Q: The target is mitochondrial ribosome-recycling factor: MSYSRVILKMNVLLNSKTLSLIFLLGSLDSITVVTADGKLALNQISQISMKSPQLILVNMASFPECTAAAIKAIRESGMNLNPEVEGTLIRVPIPK

The starting minibinder is: SRKRRIRERNKRTFRRLVRPDERLINRVVREARRLLREEGRRSGDKKKMRESLRAVDRKEREERRYIRKLKKELKSDDFNPLSAVLAAQ

Predicted structure:
């Protein structure tokens, strides 16, 4: 096995920073959104995905009436996030 | 309180998804060093071997520093997942 292949294999196996970004996505799932019908978890009313390490998308198409409540909940979650809305799609930039 | 429950749930999730496992680091780094020394004996290129061993040392330090920072954040009463990730960068 060449020197470069050994280093590549090591870097693939030890990748804690990428796993931390996955944890961040999981933390958004549990944000509580206060709606007219009660309190719901963000993942019960949206589809959350990571477009890039610096951008998370929260799709509210299934519950568009909750979009404003979801934005408020994300902003007030204590994670210092600045969500931006485009229709029923919420864009959550992650600072470097 | 509710904020406390969210923080504890996030900590449990963080532990499962990010496994700051020093034993994994030890095993991977030890095997990498073994293979690099084996290649150095086979190829004779000791300069490249030493450069590669230094790269292993740098990666090991980086991973252990990151895990140490995360463990420190997990003990904090004001745990914030975004702050923990950014601080570990």
């Amino acid at each position: 096995m060449s020197y470069s292949r050994v280093i590549l294999k090591m870097n693939v196996l030890l990748n804690s920073k990428t796993l931390s970004l996955i944890f961040l996505l999981g933390s958004l799932d549990s944000i509580t959104v206060v709606t007219a019908d009660g309190k719901l978890a963000l993942n019960q009313i949206s589809q959350i995905s990571m477009k890039s390490p610096q951008l998370i998308l929260v799709n509210m198409a299934s519950f568009p009436e909750c979009t404003a409540a979801a934005i408020k909940a994300i902003r007030e979650s204590g994670m210092n996030l600045n969500p931006e809305v485009e229709g029923t799609l919420i864009r959550v930039p992650i600072p470097k | 309180s509710r904020k406390r429950r969210i923080r504890e749930r996030n900590k449990r999730t963080f532990r499962r998804l990010v496994r700051p496992d020093e034993r994994l680091i030890n095993r991977v780094v030890r095997e990498a060093r073994r293979l690099l020394r084996e290649e150095g004996r086979r190829s004779g290129d000791k300069k490249k071997m030493r450069e590669s061993l230094r790269a292993v040392d740098r990666k090991e330090r980086e991973e252990r520093r990151y895990i140490r920072k995360l463990k420190k954040e997990l003990k904090s009463d004001d745990f914030n997942p975004l702050s923990a990730v950014l601080a570990a960068q």

A: All structures here are computed, and so is every verdict on whether a change strengthens, weakens or maintains binding.

Q: What do the binder replacements Tyr66Glu and Val85Ser do?

A: They come out behind in the prediction, with no reliable docking, so the starting design remains the reference. Tyr66 lay against target Ser16 and hydrogen-bonded to Ser20, which Val85 also touched. Smaller, more polar side chains may cover that patch poorly.

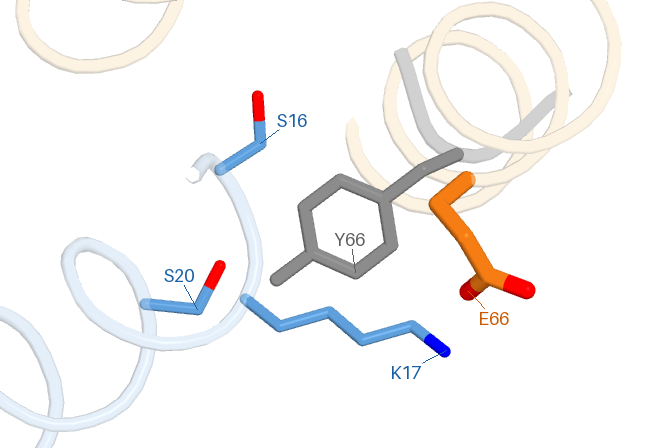
Tyr66Glu near target Ser16, Lys17 and Ser20, with the old side chain gray, the new one orange and target residues blue. These views use one predicted model apiece and draw its polar contacts as dashes; the discussion ignores those that don't recur across predictions.

Q: And Val56Phe with Pro81Arg?

A: Predicted binding is about level, and neither is kept. The binder shifts, with Phe56 meeting target Ile7 where valine met Met10. Arg81 loses proline's contacts with target Phe23 and Ser27, while new contacts along the binder's first helix may compensate.

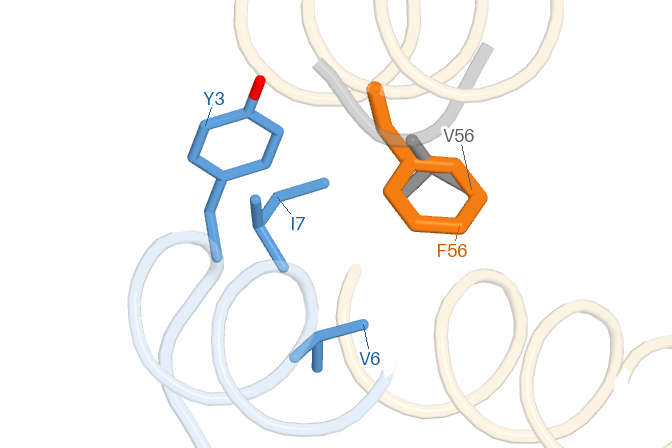
Val56Phe beside target Tyr3, Val6 and Ile7.

Q: What about Asn10Trp and Leu35Glu?

A: This step is predicted to stabilize the complex greatly and becomes the reference. Asn10 only grazed the target, whereas tryptophan's broad ring rests against its Phe23, Gly78 and Met79. Glu35 keeps leucine's contact with target Val6 and adds a salt bridge to Lys9. Either replacement, or both, could explain the gain.

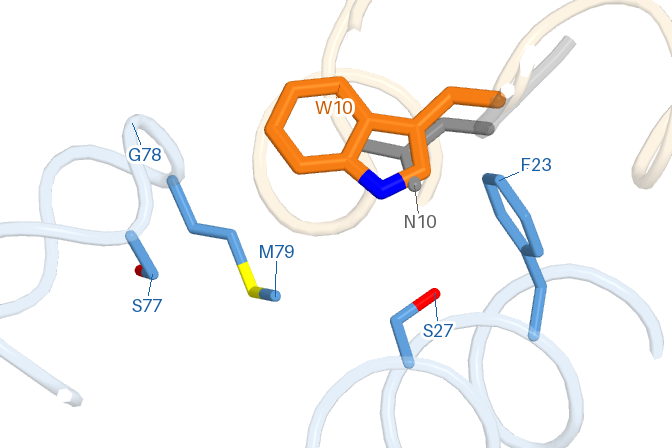
Asn10Trp among target Phe23, Gly78 and Met79.

Q: How do Ile67Leu and Asn80Leu fare?

A: They fall far behind in the prediction and are dropped. Binder Ile67 only skimmed target Ser16, and binder Asn80 touched Met79. Those modest contacts hardly explain why no credible complex emerges, though asparagine may help shape its loop.

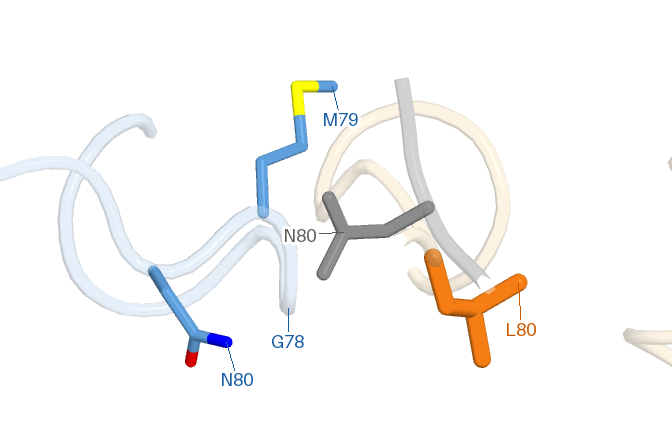
Asn80Leu near target Gly78, Met79 and Asn80.

Q: Next, Gly40Ala and Leu82Arg?

A: They are predicted to destabilize the complex severely, leaving its arrangement uncertain. Gly40's backbone hydrogen-bonded to target Tyr3, where a methyl group might crowd the fit. Leu82 sat against target Leu81 and Pro95, a nonpolar surface probably ill-suited to a charge. The reference stands.

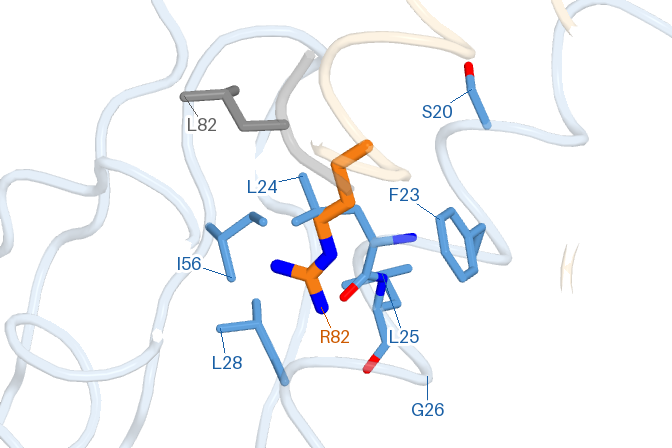
Leu82Arg near target Phe23, Leu24 and Leu25.

Q: What happens with Phe14His and Glu63Lys?

A: The pair comes out far behind in the prediction and is discarded. His14 loses phenylalanine's hold on target Ser20 and Phe23, and binder Trp10 and Thr13 also leave Phe23. Lys63 still hydrogen-bonds to target Ser16, so the disrupted aromatic cluster is a plausible cause.

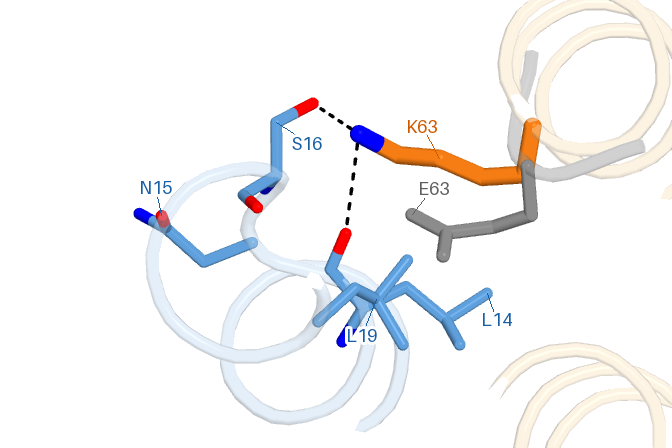
Glu63Lys beside target Leu14, Asn15 and Ser16.

Q: And Glu35Leu with Leu86Phe?

A: A large destabilization is predicted, with no dependable placement, so neither stays. Leucine at 35 cannot form the salt bridge to target Lys9, and phenylalanine may be too bulky where Leu86 met target Pro95.

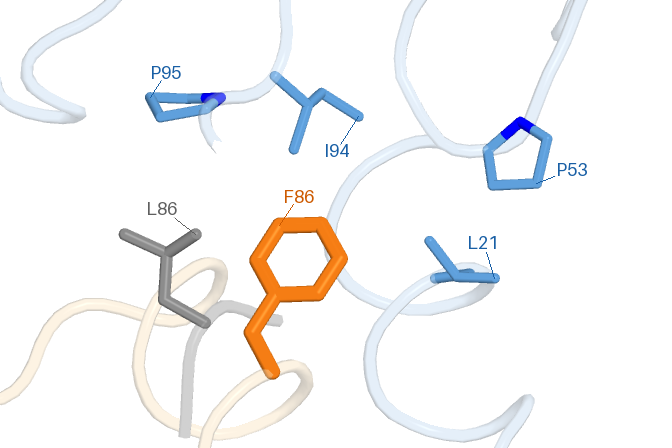
Leu86Phe near target Leu21, Ile94 and Pro95.

Q: What follows from Ile25Met and Glu63Leu?

A: They land far behind the reference in the prediction and are set aside. Met25, like isoleucine, only brushes target Leu14. Leu63 still touches Leu14 but cannot make glutamate's hydrogen bonds to Ser16, which may help position the binder. Binder Trp10 also slips off target Phe23.

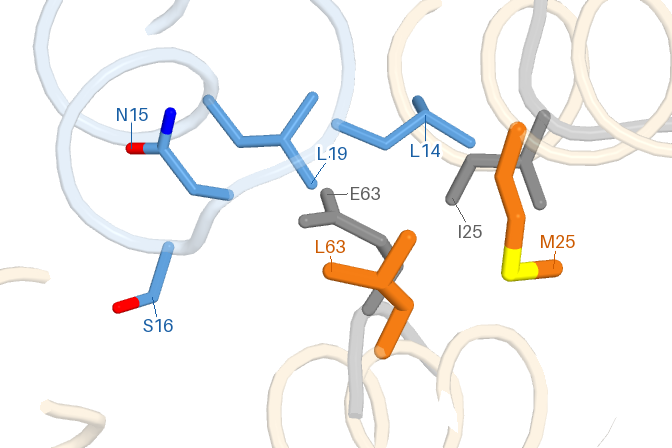
Glu63Leu and Ile25Met with target Leu14, Ser16 and Leu19.

Q: How about Val29Leu and Asn80Thr?

A: This step is predicted to destabilize the complex and is not kept. Leu29 reaches target Met10 and Leu14, which valine scarcely approached, and Thr80 retains the contact with target Met79. The local changes look harmless, but binder Trp10 again loses target Phe23.

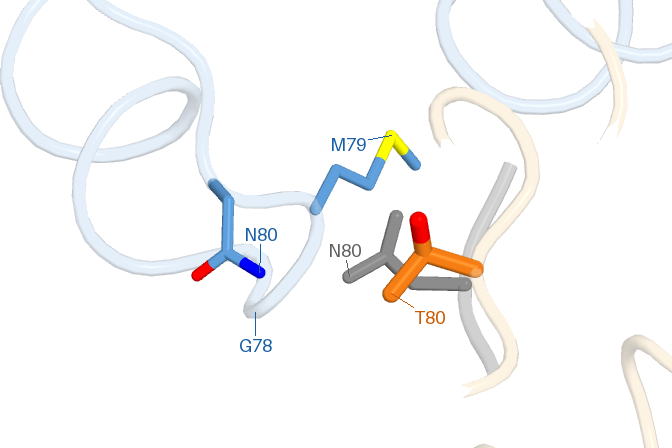
Asn80Thr beside target Gly78, Met79 and Asn80.

Q: What of Leu17Ile and Phe79His?

A: The prediction puts them far behind, and the reference holds. Leu17 spanned target Leu19, Ile22 and Phe23, while isoleucine reaches only Phe23. His79 gives up phenylalanine's contact with that same ring. Both shape and hydrophobicity seem to matter here.

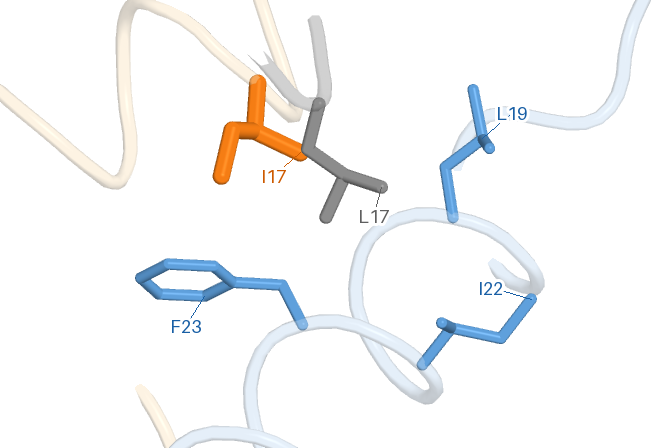
Leu17Ile against target Leu19, Ile22 and Phe23.

Q: And Asp45Trp with Gln89Glu?

A: They are predicted to destabilize the complex strongly and are left out. Trp45 preserves the backbone hydrogen bond to target Tyr3, and Glu89 trades faint contacts around target Pro95 for a salt bridge to Lys17. These contacts do not explain the loss.

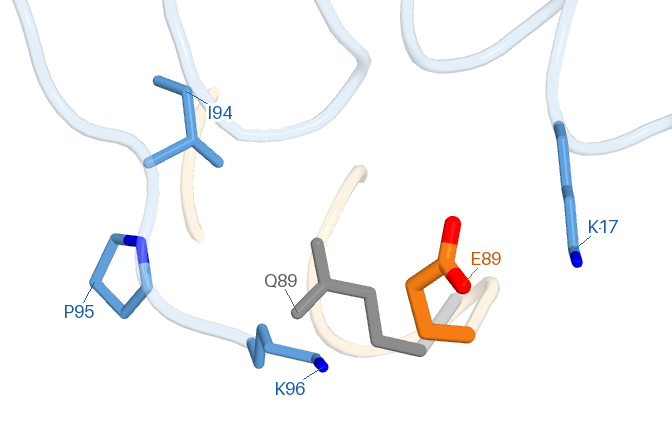
Gln89Glu with target Lys17, Ile94, Pro95 and Lys96.

Q: What do Leu24Phe and Glu63Asp bring?

A: They come out far behind in the prediction and go no further. Phe24 spreads across target Leu13, Leu14, Thr18, Leu19 and Ile22, well beyond leucine's reach. However, the shorter Asp63 loses the hydrogen bonds to target Ser16, and the binder shifts, taking its Trp10 and Thr13 off target Phe23. Local gains apparently cost the wider fit.

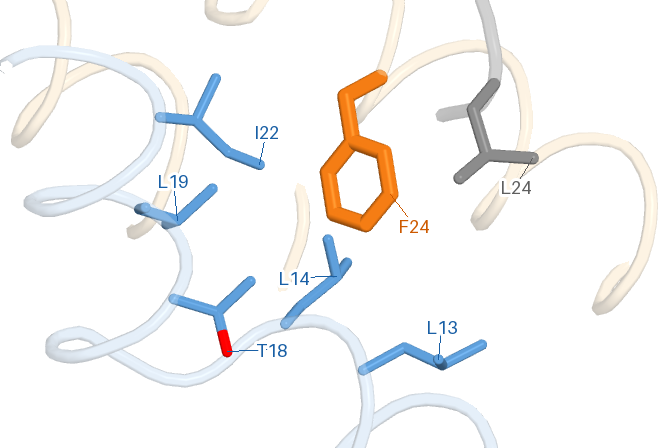
Leu24Phe among target Leu13, Leu14, Leu19 and Ile22.

Q: Then Trp10Ser and Val28Trp?

A: Severe destabilization is predicted, with no trustworthy binding mode, so both are dropped. Serine is too small to cover target Phe23, Gly78 and Met79 as tryptophan did. Val28 nestled among target Met10, Leu13 and Leu14, where tryptophan may not fit.

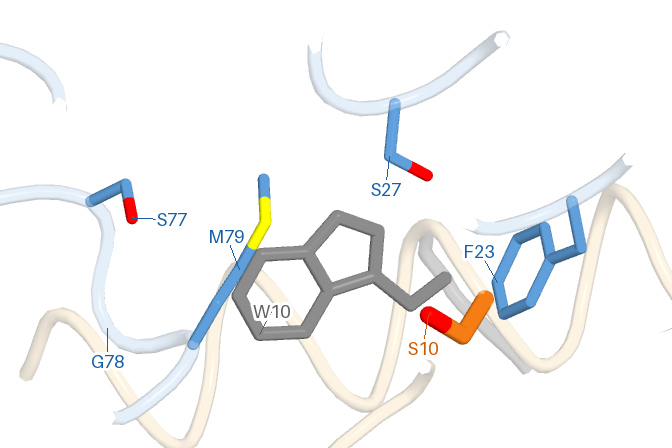
Trp10Ser near target Phe23, Gly78 and Met79.

Q: How do Ser43Arg and Glu63Arg do?

A: They trail far behind in the prediction, never docking convincingly, and the reference is unchanged. Ser43 hydrogen-bonded to target Tyr3, and Glu63 to Ser16. Long, positive arginines probably cannot reproduce that geometry.

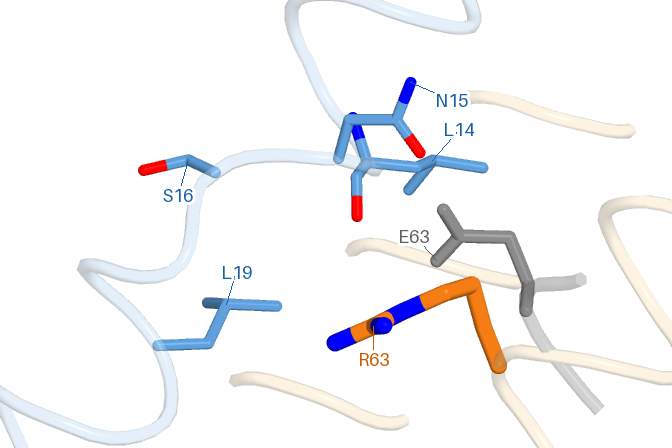
Glu63Arg near target Leu14, Asn15 and Ser16.

Q: What about Val18Ala and Glu39Asp?

A: The pair is predicted to destabilize the complex and is not adopted. Ala18 nearly loses valine's contact with target Leu19. Asp39 hydrogen-bonds to target Ser2 but no longer lies along Tyr3. Shortening may loosen both sites, and the binder's Glu35 salt bridge and Trp10 contact with target Phe23 also disappear.

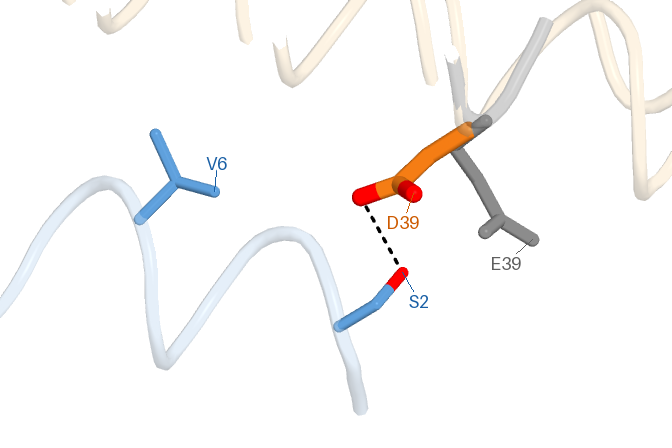
Glu39Asp beside target Ser2 and Val6.

Q: And Leu36Ile with Tyr66Ile?

A: This step comes out ahead in the prediction and becomes the reference. Ile36 touches target Tyr3 and Val6 just as leucine did. Ile66 only grazes target Ser16 and Lys17, giving up tyrosine's closer contact and its hydrogen bond to Ser20. The contacts offer no clear reason for the gain.

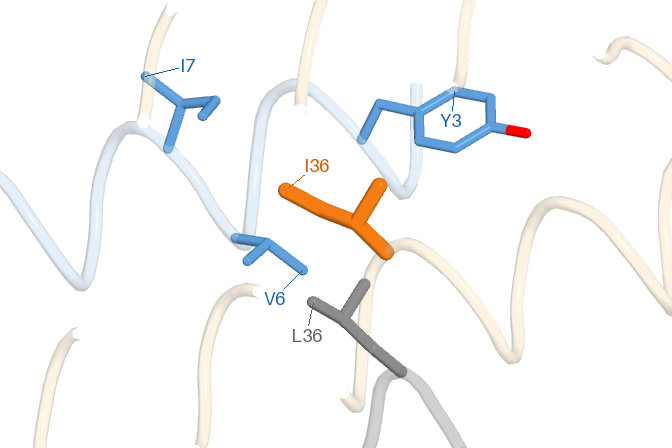
Leu36Ile against target Tyr3, Val6 and Ile7.

Q: What happens with Ile36Leu and Leu70Tyr?

A: Predicted binding is essentially unchanged, so the reference stays. Position 36 keeps the same partners. Tyr70 reaches much further than leucine, hydrogen-bonding to target Ser20 and the backbone of Ser16 and Lys17. Lost contacts from binder Val18 to target Ser16 and binder Gln89 to target Pro95 may offset this.

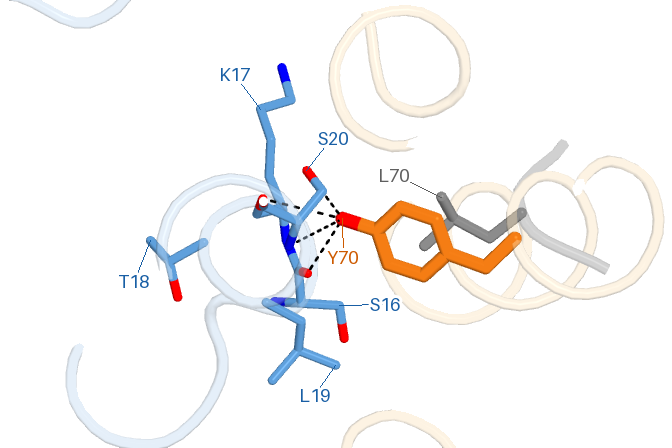
Leu70Tyr beside target Ser16, Lys17, Leu19 and Ser20.

Q: How do Val18Ile and Ile66Tyr compare?

A: They come out far behind in the prediction and are discarded. Tyr66 regains its hydrogen bond to target Ser20, but Ile18 keeps only Leu19 and loses Ser16. Binder Trp10, Phe14 and Leu17 also shed contacts, suggesting that the added bulk unsettles the first helix.

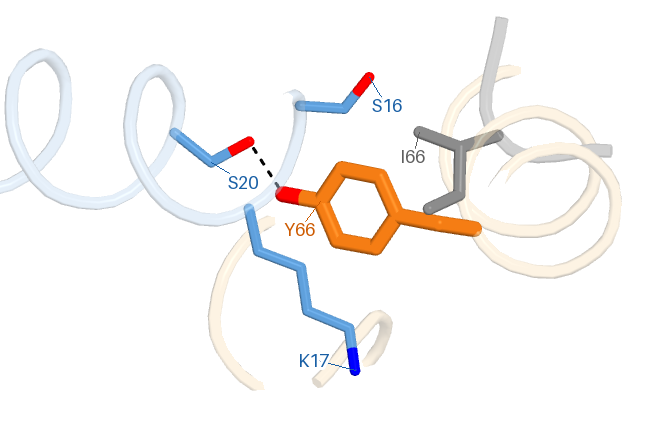
Ile66Tyr beside target Ser16, Lys17 and Ser20.

Q: And Asp21Arg with Leu70Tyr?

A: They are predicted to destabilize the complex greatly and are not kept. Asp21 had no lasting partner, whereas arginine hydrogen-bonds to the backbone of target Leu14 and Asn15. Tyr70 again bonds to target Ser20, yet binder Trp10, Phe14 and Val18 lose contacts. Because Tyr70 also appeared in a level step, Arg21 is the likelier cause, though it is not isolated.

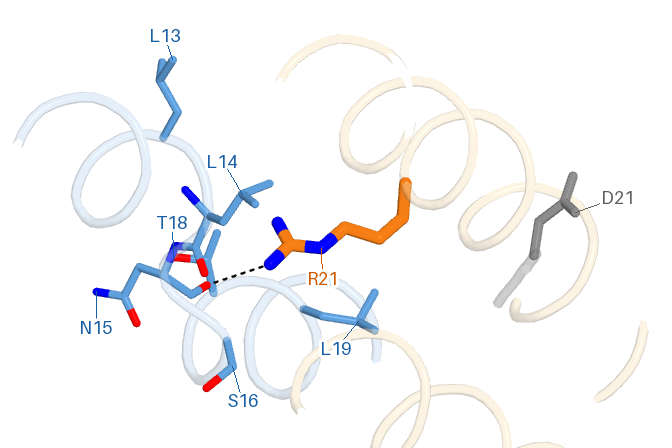
Asp21Arg near target Leu14, Asn15 and Leu19.

Q: Which design is best overall?

A: The one carrying Asn10Trp, Leu35Glu, Leu36Ile and Tyr66Ile, which comes out far ahead of the start in the prediction, with a confidently modelled interface: SRKRRIRERWKRTFRRLVRPDERLINRVVREARREIREEGRRSGDKKKMRESLRAVDRKEREERRIIRKLKKELKSDDFNPLSAVLAAQ

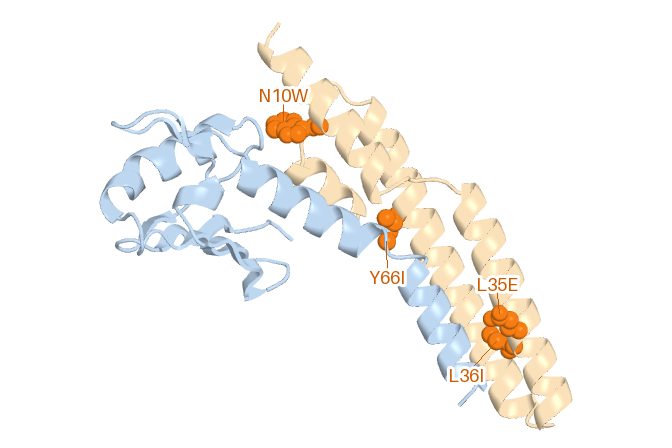
The final complex, with the target pale blue, the binder pale orange and the side chains that differ from the start as orange spheres.

Q: What does this target want from a binder?

A: The predictions favor hydrophobic cover around target Phe23, supplied by binder Trp10, Phe14, Leu17, Phe79 and Pro81. Compact nonpolar side chains at binder positions 28, 32 and 36 suit the strip from target Tyr3 to Leu14, and leucines at 82 and 86 suit target Pro95. Among polar contacts, they favor binder Glu35 facing target Lys9, Glu63 bonding to Ser16, and small Gly40 and Ser43 beside Tyr3.

They disfavor polar substitutes in the aromatic cluster, bulk in snug sites, and new contacts that pull the first helix off target Phe23. Every step that altered binder Glu63 comes out far behind. Since the replacements came in pairs, these preferences for single positions remain inferences.